Side-chain swaps in a nanobody against a Sphingomonadales porin family protein

The surface covered by the binder consisted mostly of the target's strands and a few adjoining loops, with hydrophobic side chains lying among acidic ones. The binder was a 121-residue nanobody, numbered sequentially along its chain. All structures and effects came from computational prediction, and none was confirmed by experiment.

Target sequence: MKKFVLASVAALAFATPSVAAEFSGPRIGATVGFVDDDFAGTDTFTYGVNAGYDFDLGKTVAGATVEWQDSDEDALSRDLAITGRLGVKAGDKALVYALAGYTNLGIETVGDNVHLDGARVGAGVELAFTPRFYGQVEYRYSNYELDVDGHQMLVGLGVRF

Starting binder: EVQLVESGGGLVQAGGFLRLSCELRGSSVENNRMAWFRQAPGKEREFVAGMAKNIYYAEFVKGRFTISRDNAKSTVYLQMSSLKPEDTAIYFCARLDSKSGLGGPLVTIYWGRGTQVTVSS

Predicted complex (target, then binder):
């Protein structure tokens, strides 16, 4: 009984496709927000990590992503999100996608944390450098409670398994 | 110097009513994001109701609380009805300053000192 359960767990852990479509399976990535010290008069810097899973549907790709993002600016906030995406393949290496989902903005104040719920929409391009490694550029808009909103442009790198 | 002064808290029986007031000193409530948050012992502050261009309510208080403002008095109100013991908390008035930017929203929160609301069974 225990040997069977252990074998099932081990098989599940190693059951990912070894060779599949480039836009399929689990992925882990890191992102940074656009930073311009002098261009827009802002020193804003953001960074994040994400994990997701994609399904290759032929000409299209559907997937889901969970994401954590933060910044080094006291007035900026922690952002947690779960999003879905739907994309179309452009050639053999590129995916053009749209995303939508929910996000939670955490605002740290002196001694307390505040959370606002929101919705996110966006679009981006993912480029497969190799079967495992990809880059992405993403633009998104998030609208939270109390009409708090924000636009983001991100670049990222990731790994598929 | 922006200051927020809450008042109107107290002890009330379940099913009762309270009206909280928040006076904004040093600025107008007009055209500002004003909100009420609450904090029960050992918990994080949670959003209750807010007023910007639109009015927002947390799901748990929808239909029982009403937020409003009086620009001439620089005051925001939270009318609470059908109060439950679960509503027991310190209620904080807040002003949120936010700007949209390429790195996401930039948010600063100015807090009042809070007013205690206690709802007995």
């Amino acid at each position: 009984m225990k040997k069977f359960v252990l074998a099932s767990v081990a098989a599940l852990a190693f059951a990912t496709p070894s060779v599949a479509a480039e836009f399929s399976g689990p992925r882990i990535g890191a992102t940074v927000g656009f930073v311009d010290d002098d261009f827009a008069g802002t020193d804003t810097f953001t960074y994040g990590v994400n994990a997701g899973y994609d399904f290759d549907l032929g000409k299209t790709v559907a997937g889901a992503t969970v994401e954590w993002q933060d910044s080094d600016e006291d007035a900026l906030s922690r952002d947690l999100a779960i999003t879905g995406r739907l994309g179309v393949k452009a050639g053999d290496k590129a995916l053009v996608y749209a995303l939508a989902g929910y996000t939670n903005l955490g605002i740290e104040t002196v001694g307390d944390n505040v959370h606002l719920d929101g919705a996110r929409v966006g679009a981006g391009v993912e480029l497969a450098f190799t079967p495992r490694f990809y880059g992405q550029v993403e633009y998104r808009y998030s609208n939270y409670e109390l009409d708090v909103d924000g636009h983001q442009m991100l670049v990222g790198l990731g790994v598929r398994f | 110097e922006v200051q927020l002064v809450e008042s109107g808290g107290g002890l009330v029986q379940a099913g009762g009513f309270l009206r909280l007031s928040c006076e904004l000193r040093g600025s107008s409530v007009e055209n500002n994001r004003m909100a009420w948050f609450r904090q029960a012992p050992g918990k994080e502050r949670e959003f209750v109701a807010g007023m910007a261009k639109n009015i927002y309510y947390a799901e748990f208080v929808k239909g029982r609380f009403t937020i409003s403002r009086d620009n001439a008095k620089s005051t925001v109100y939270l009318q609470m009805s059908s109060l439950k013991p679960e509503d027991t908390a310190i209620y904080f008035c807040a002003r949120l300053d936010s700007k949209s930017g390429l790195g996401g929203p930039l948010v600063t929160i100015y807090w009042g000192r809070g007013t205690q609301v206690t709802v007995s069974s």

Each mutant was made from the current lead and compared with it. Below, swapped residues are the binder's and their contact partners are the target's.

Mutant 1, arginine 33 to lysine in CDR1, seemed to help predicted binding. Arginine had touched Leu146 and hydrogen-bonded to the backbone of Leu146 and Asp147. Lysine lay against Leu146 and Val148, so its slimmer chain may have fitted better while keeping a positive charge near this acidic stretch. It became the current lead.

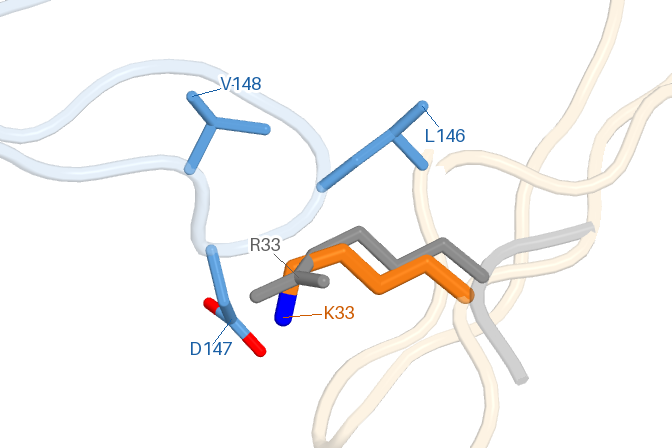
Arginine 33 to lysine near Leu146, Asp147 and Val148, with the old side chain gray, the new one orange and target residues blue. The close-ups each come from a single predicted structure, whose polar contacts are dashed; only those that persist from model to model count as bonds in the text.

Versus the current lead, alanine 52 to glycine with glycine 104 to arginine was predicted to bind far worse. No reliable pose emerged. Ala52 in CDR2 had touched Leu146 and Asp147, and Gly104 in CDR3 had paired backbones with His151. Either lost contact or added bulk could have been responsible.

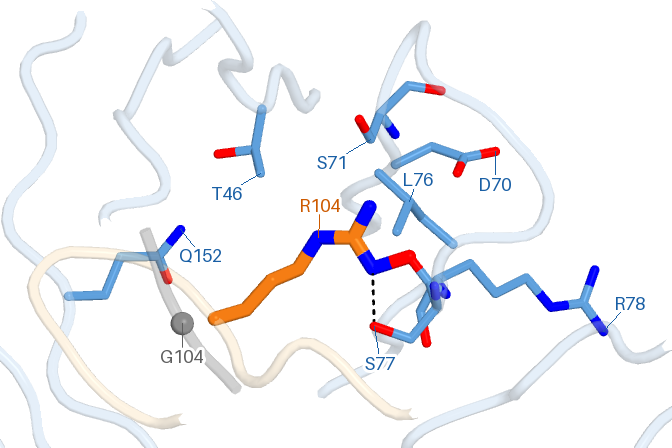
Glycine 104 to arginine near Leu76, Ser77 and Gln152.

The effect of lysine 33 to threonine on predicted binding was strongly negative. The binder could not be placed with confidence. Short, branched threonine probably lacked the reach to cover Leu146 and Val148, and it also removed the charge.

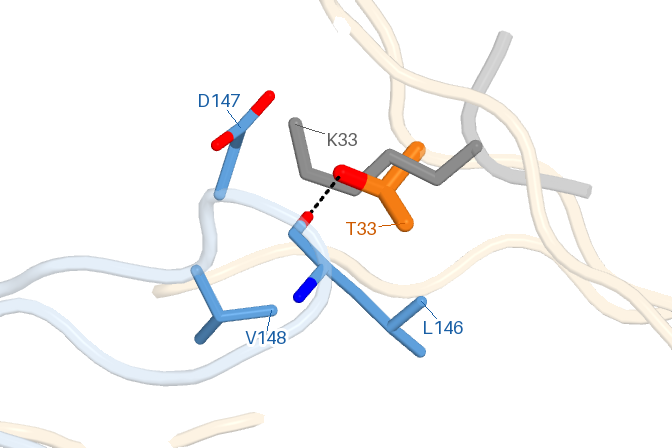
Lysine 33 to threonine beside Leu146, Asp147 and Val148.

Modeled next were glycine 101 to glutamate, leucine 102 to valine and glycine 103 to arginine, which together appeared to impair binding severely. The pose became uncertain. In this CDR3 stretch, Gly101 had bonded to the His151 backbone while its neighbors only grazed the area around Phe34. Replacing glycines may have restricted the loop's shape.

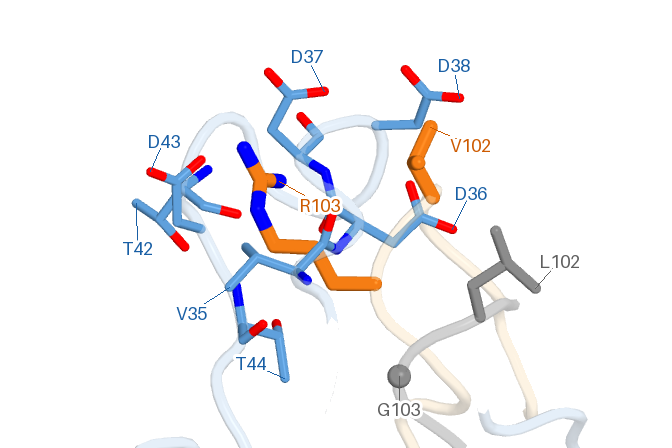
Glycine 103 to arginine and leucine 102 to valine, laid onto the earlier pose near Val35, Asp36 and Asp37.

Tyrosine 56 to tryptophan, serine 98 to alanine and leucine 106 to arginine greatly improved predicted affinity. Trp56 in CDR2 still covered Glu145, Leu146 and Asp147, though without tyrosine's hydrogen bond, and Ala98 in CDR3 kept the Val148 contact. Arg106 left Phe39 to rest against Ala75 and Leu76 and form a salt bridge with Asp36, while the binder's Leu102 settled against Phe34, Asp36 and His151. No swap could be credited alone, and all three were carried forward.

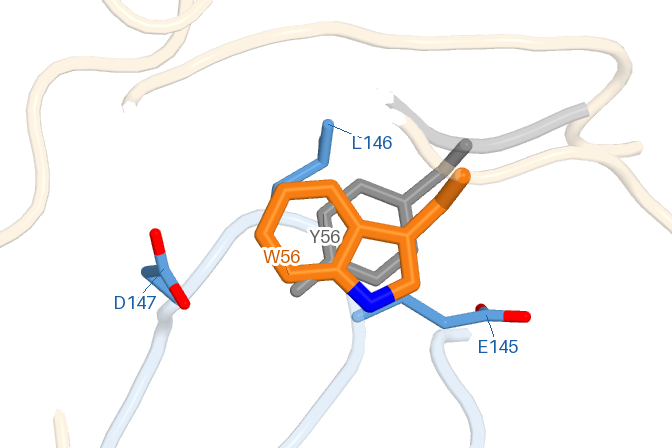
Tyrosine 56 to tryptophan against Glu145, Leu146 and Asp147.

With proline 105 to asparagine, the modeled binder appeared to hold the target far less tightly. The CDR3 proline had nestled among Leu105, Tyr144, Val148 and Asp149. Asparagine instead hydrogen-bonded to Ser77 and Gly150, apparently a poor trade for a rigid ring in a largely hydrophobic hollow.

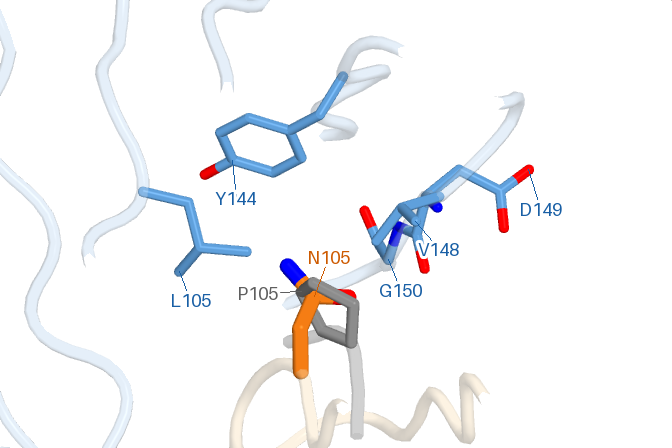
Proline 105 to asparagine among Leu105, Tyr144, Val148 and Gly150.

Lysine 53 to glutamate with leucine 96 to valine seemed to help computed binding. Val96 in CDR3 retained the Leu146 contact. Lys53 in CDR2 had only brushed Asp147, whereas Glu53 bonded to it through the backbone, despite bringing like charges close. The binder's Ala52 and Asn54 also regained contacts there, so better seating of CDR2 may have outweighed the repulsion. Both swaps entered the current lead.

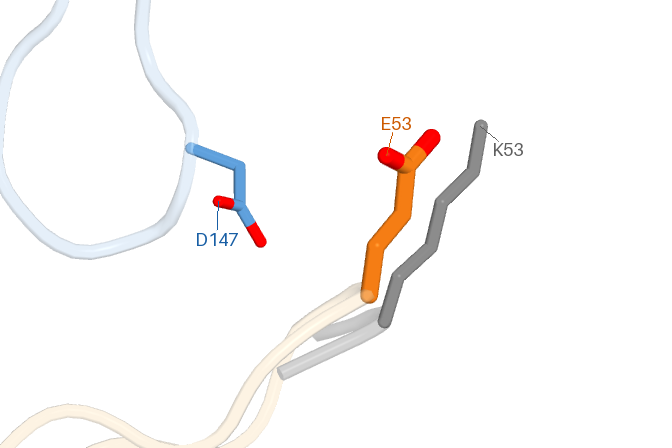
Lysine 53 to glutamate beside Asp147.

Versus the current lead, alanine 98 to methionine was predicted to bind worse. Both touched Val148, but with methionine the binder's Ser100 lost Asp149 and its Gly101 lost the His151 backbone bond. The longer side chain probably displaced that part of CDR3.

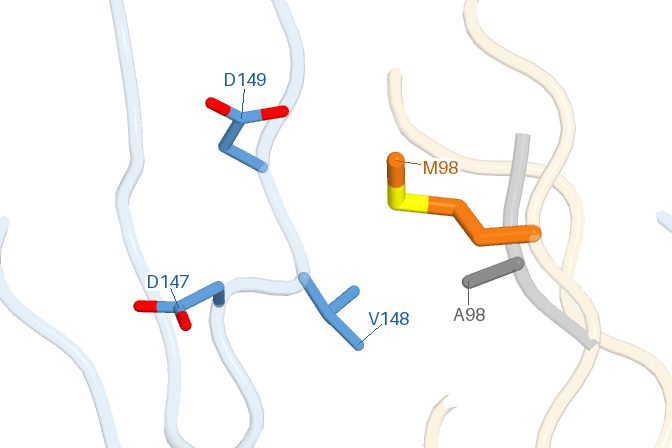
Alanine 98 to methionine near Asp147, Val148 and Asp149.

The effect of alanine 35 to serine on predicted binding was roughly neutral. Both small side chains met Leu146 from this CDR1 position, and the hydroxyl found no target partner. Alanine stayed.

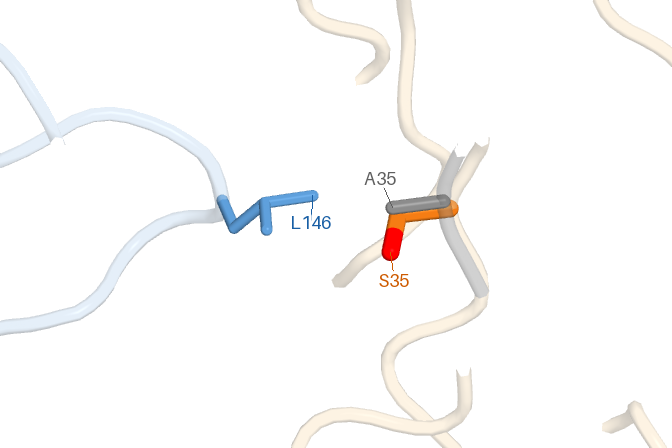
Alanine 35 to serine beside Leu146.

Lysine 33 to tyrosine, tryptophan 56 to serine and proline 105 to leucine were modeled together and appeared to impair binding greatly. No dependable pose remained. Lys33 had by then been bonding to the Leu146 and Asp147 backbone, Trp56 had spanned Tyr144 to Asp147, and Pro105 had filled its hollow. Disturbing all three left the blame unassigned.

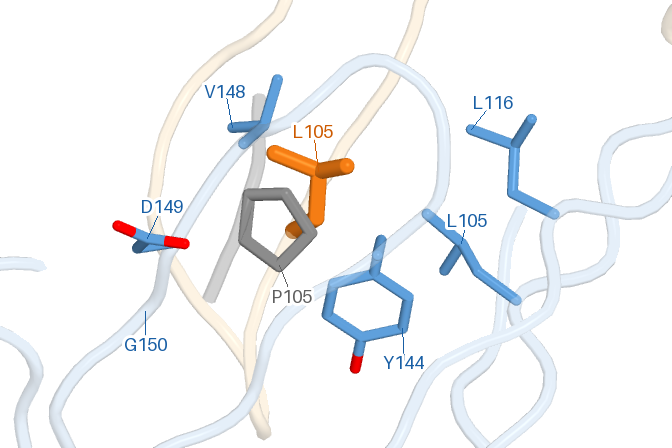
Proline 105 to leucine among Leu105, Leu116, Tyr144 and Val148.

Glycine 50 to alanine, glutamate 53 to serine and glycine 101 to arginine sharply weakened predicted affinity. Ala50 in CDR2 gained contact with Leu146, Ser53 added a hydrogen bond to Asp147, and Arg101 formed salt bridges with Asp36 and Asp37. However, the binder's Lys33 lost its bonds to the target backbone and its Ala35 left Leu146. The attractive new contacts may have cost the fit around Leu146.

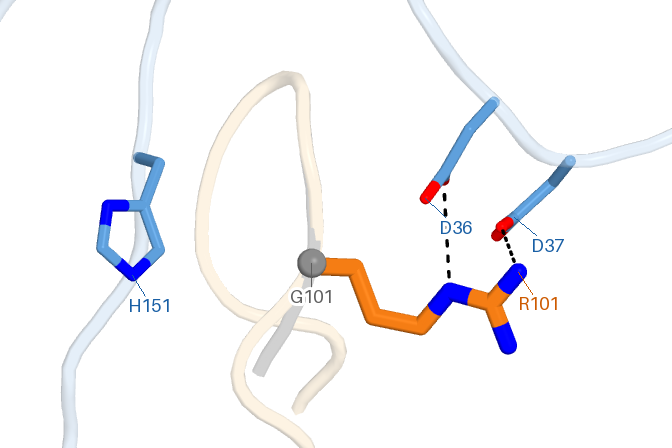
Glycine 101 to arginine near Asp36, Asp37 and His151.

With glycine 50 to isoleucine, tyrosine 57 to asparagine and leucine 102 to proline, the binder was predicted to hold far less tightly. Its placement was unresolved. Tyr57 in CDR2 had made no steady target contact, but isoleucine may have crowded Leu146. Proline, lacking an amide hydrogen, may have broken the backbone pairing of Leu102 with Asp36.

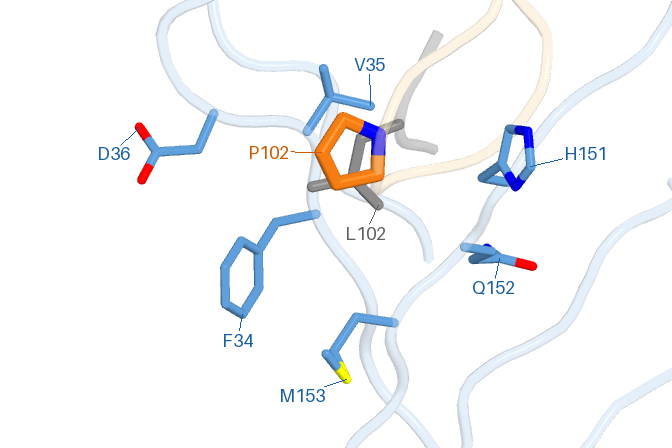
Leucine 102 to proline near Phe34, Asp36 and His151.

Methionine 51 to arginine, glutamate 53 to aspartate and tryptophan 56 to isoleucine seemed to hurt computed binding badly. Position 51 in CDR2 only skimmed Leu146 either way. Asp53 remained near the like charge of Asp147 without the backbone bond, and Ile56 kept Glu145 and Leu146 but lost Tyr144 and Asp147. Together these changes probably loosened CDR2.

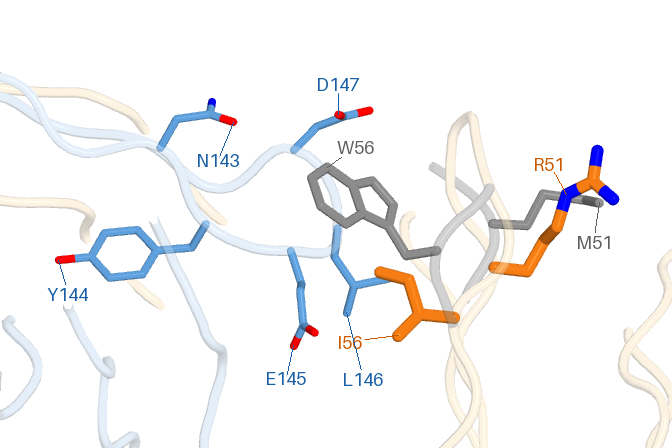
Tryptophan 56 to isoleucine and methionine 51 to arginine along Tyr144, Glu145, Leu146 and Asp147.

Versus the current lead, asparagine 54 to arginine with valine 107 to tyrosine was predicted to bind far worse. Arg54 in CDR2 replaced a side-chain hydrogen bond to Asp147 with a salt bridge and reached Asn143. Tyr107 in CDR3 kept Ile107 and added bonds to the Ala75 and Leu76 backbone. These gains did not explain the result, though the binder's Trp56 losing Tyr144 and its Leu102 losing Phe34 suggested a shifted fit.

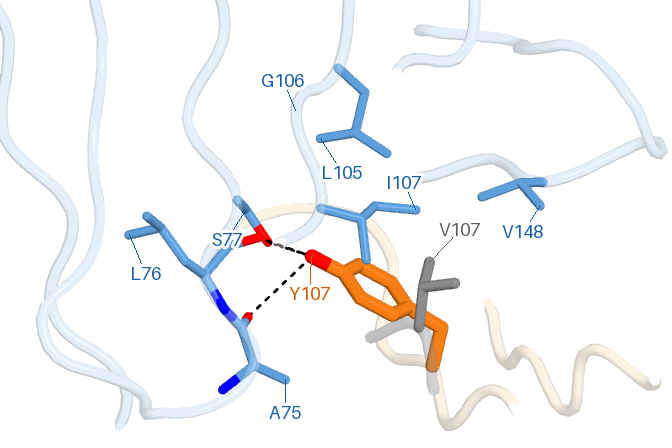
Valine 107 to tyrosine near Ala75, Leu76 and Ile107.

The effect of leucine 102 to phenylalanine on predicted binding was about neutral. The ring kept Phe34, Asp36, His151 and Gln152 and extended to Tyr139 and Met153. The site apparently tolerated a larger hydrophobic group without rewarding it, and leucine was retained.

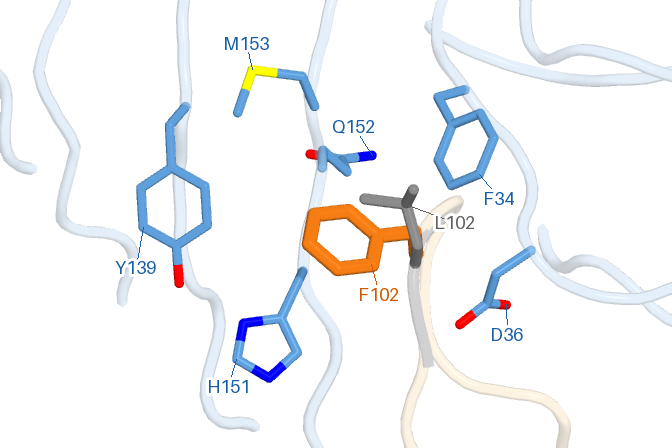
Leucine 102 to phenylalanine among Phe34, Tyr139, His151 and Met153.

Valine 96 to isoleucine, leucine 102 to lysine and glycine 104 to serine, modeled together, appeared to impair binding heavily. Ile96 still met Leu146, but Lys102 abandoned leucine's contacts for Val35. Ser104 exchanged the His151 backbone pairing for a bond to Gln69, suggesting that the CDR3 tip had slipped.

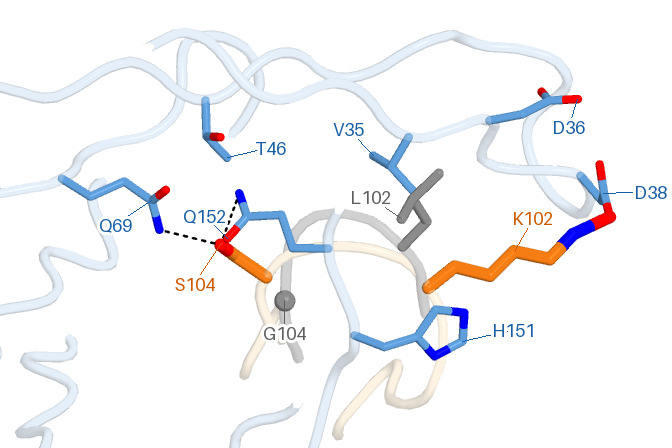
Leucine 102 to lysine and glycine 104 to serine near Val35, Gln69 and His151.

Glycine 103 to tryptophan greatly weakened predicted affinity. Glycine had paired with the backbones of Phe34 and His151. Tryptophan kept the His151 bond and lay against Gly33, Phe34, Val35 and Met153, but the Phe34 bond vanished and the binder's Leu102 lost Phe34 and Asp36. The ring seemingly pushed its neighbor aside.

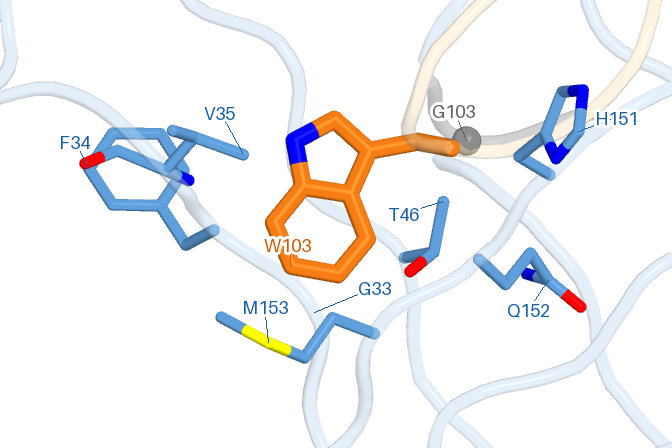
Glycine 103 to tryptophan near Phe34, Val35, His151 and Met153.

With tryptophan 56 to valine and glycine 104 to asparagine, the modeled binder appeared to hold far less tightly. Val56 gave up the broad coverage of Tyr144 to Asp147 and merely grazed Leu146. Asn104, like serine earlier, bonded to Gln69 and lost His151. Either swap could have driven the decline.

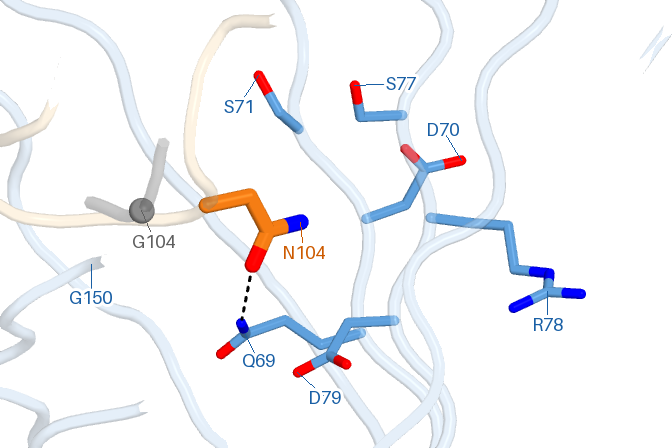
Glycine 104 to asparagine near Gln69, Ser77 and Gly150.

The best design overall was mutant 7, predicted to bind far better than the start, with a confidently modeled interface. It carried the new residues Lys33, Glu53, Trp56, Val96, Ala98 and Arg106, although the salt bridge from Arg106 to Asp36 did not persist.

Final binder: EVQLVESGGGLVQAGGFLRLSCELRGSSVENNKMAWFRQAPGKEREFVAGMAENIWYAEFVKGRFTISRDNAKSTVYLQMSSLKPEDTAIYFCARVDAKSGLGGPRVTIYWGRGTQVTVSS

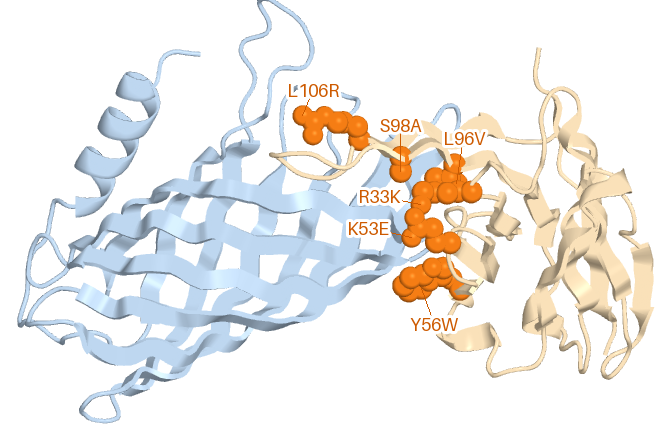
The final complex, with the target pale blue, the binder pale orange and side chains differing from the start as orange spheres.

The predictions favored a close fit around the target's Tyr144 to Asp149, especially Leu146. On the binder, that meant a long, positive lysine at 33, a broad aromatic at 56, small residues at 35 and 98, and Asn54 bonding to Asp147. In CDR3 they favored glycines at 101, 103 and 104 for backbone pairing with the target's His151, leucine or phenylalanine at 102, and proline at 105. The binder's framework residues Phe37, Gln39, Arg45 and Trp111, never varied, covered the target's Thr109, Asp112 and Val114.

The clearest things to avoid, as modeled, were threonine at binder position 33, methionine at 98, tryptophan at 103 and asparagine at 105. Shrinking position 56 or replacing glycines 50, 101 and 104 also fared poorly, though only ever alongside other swaps. New salt bridges and hydrogen bonds brought no predicted benefit when the established fit slipped.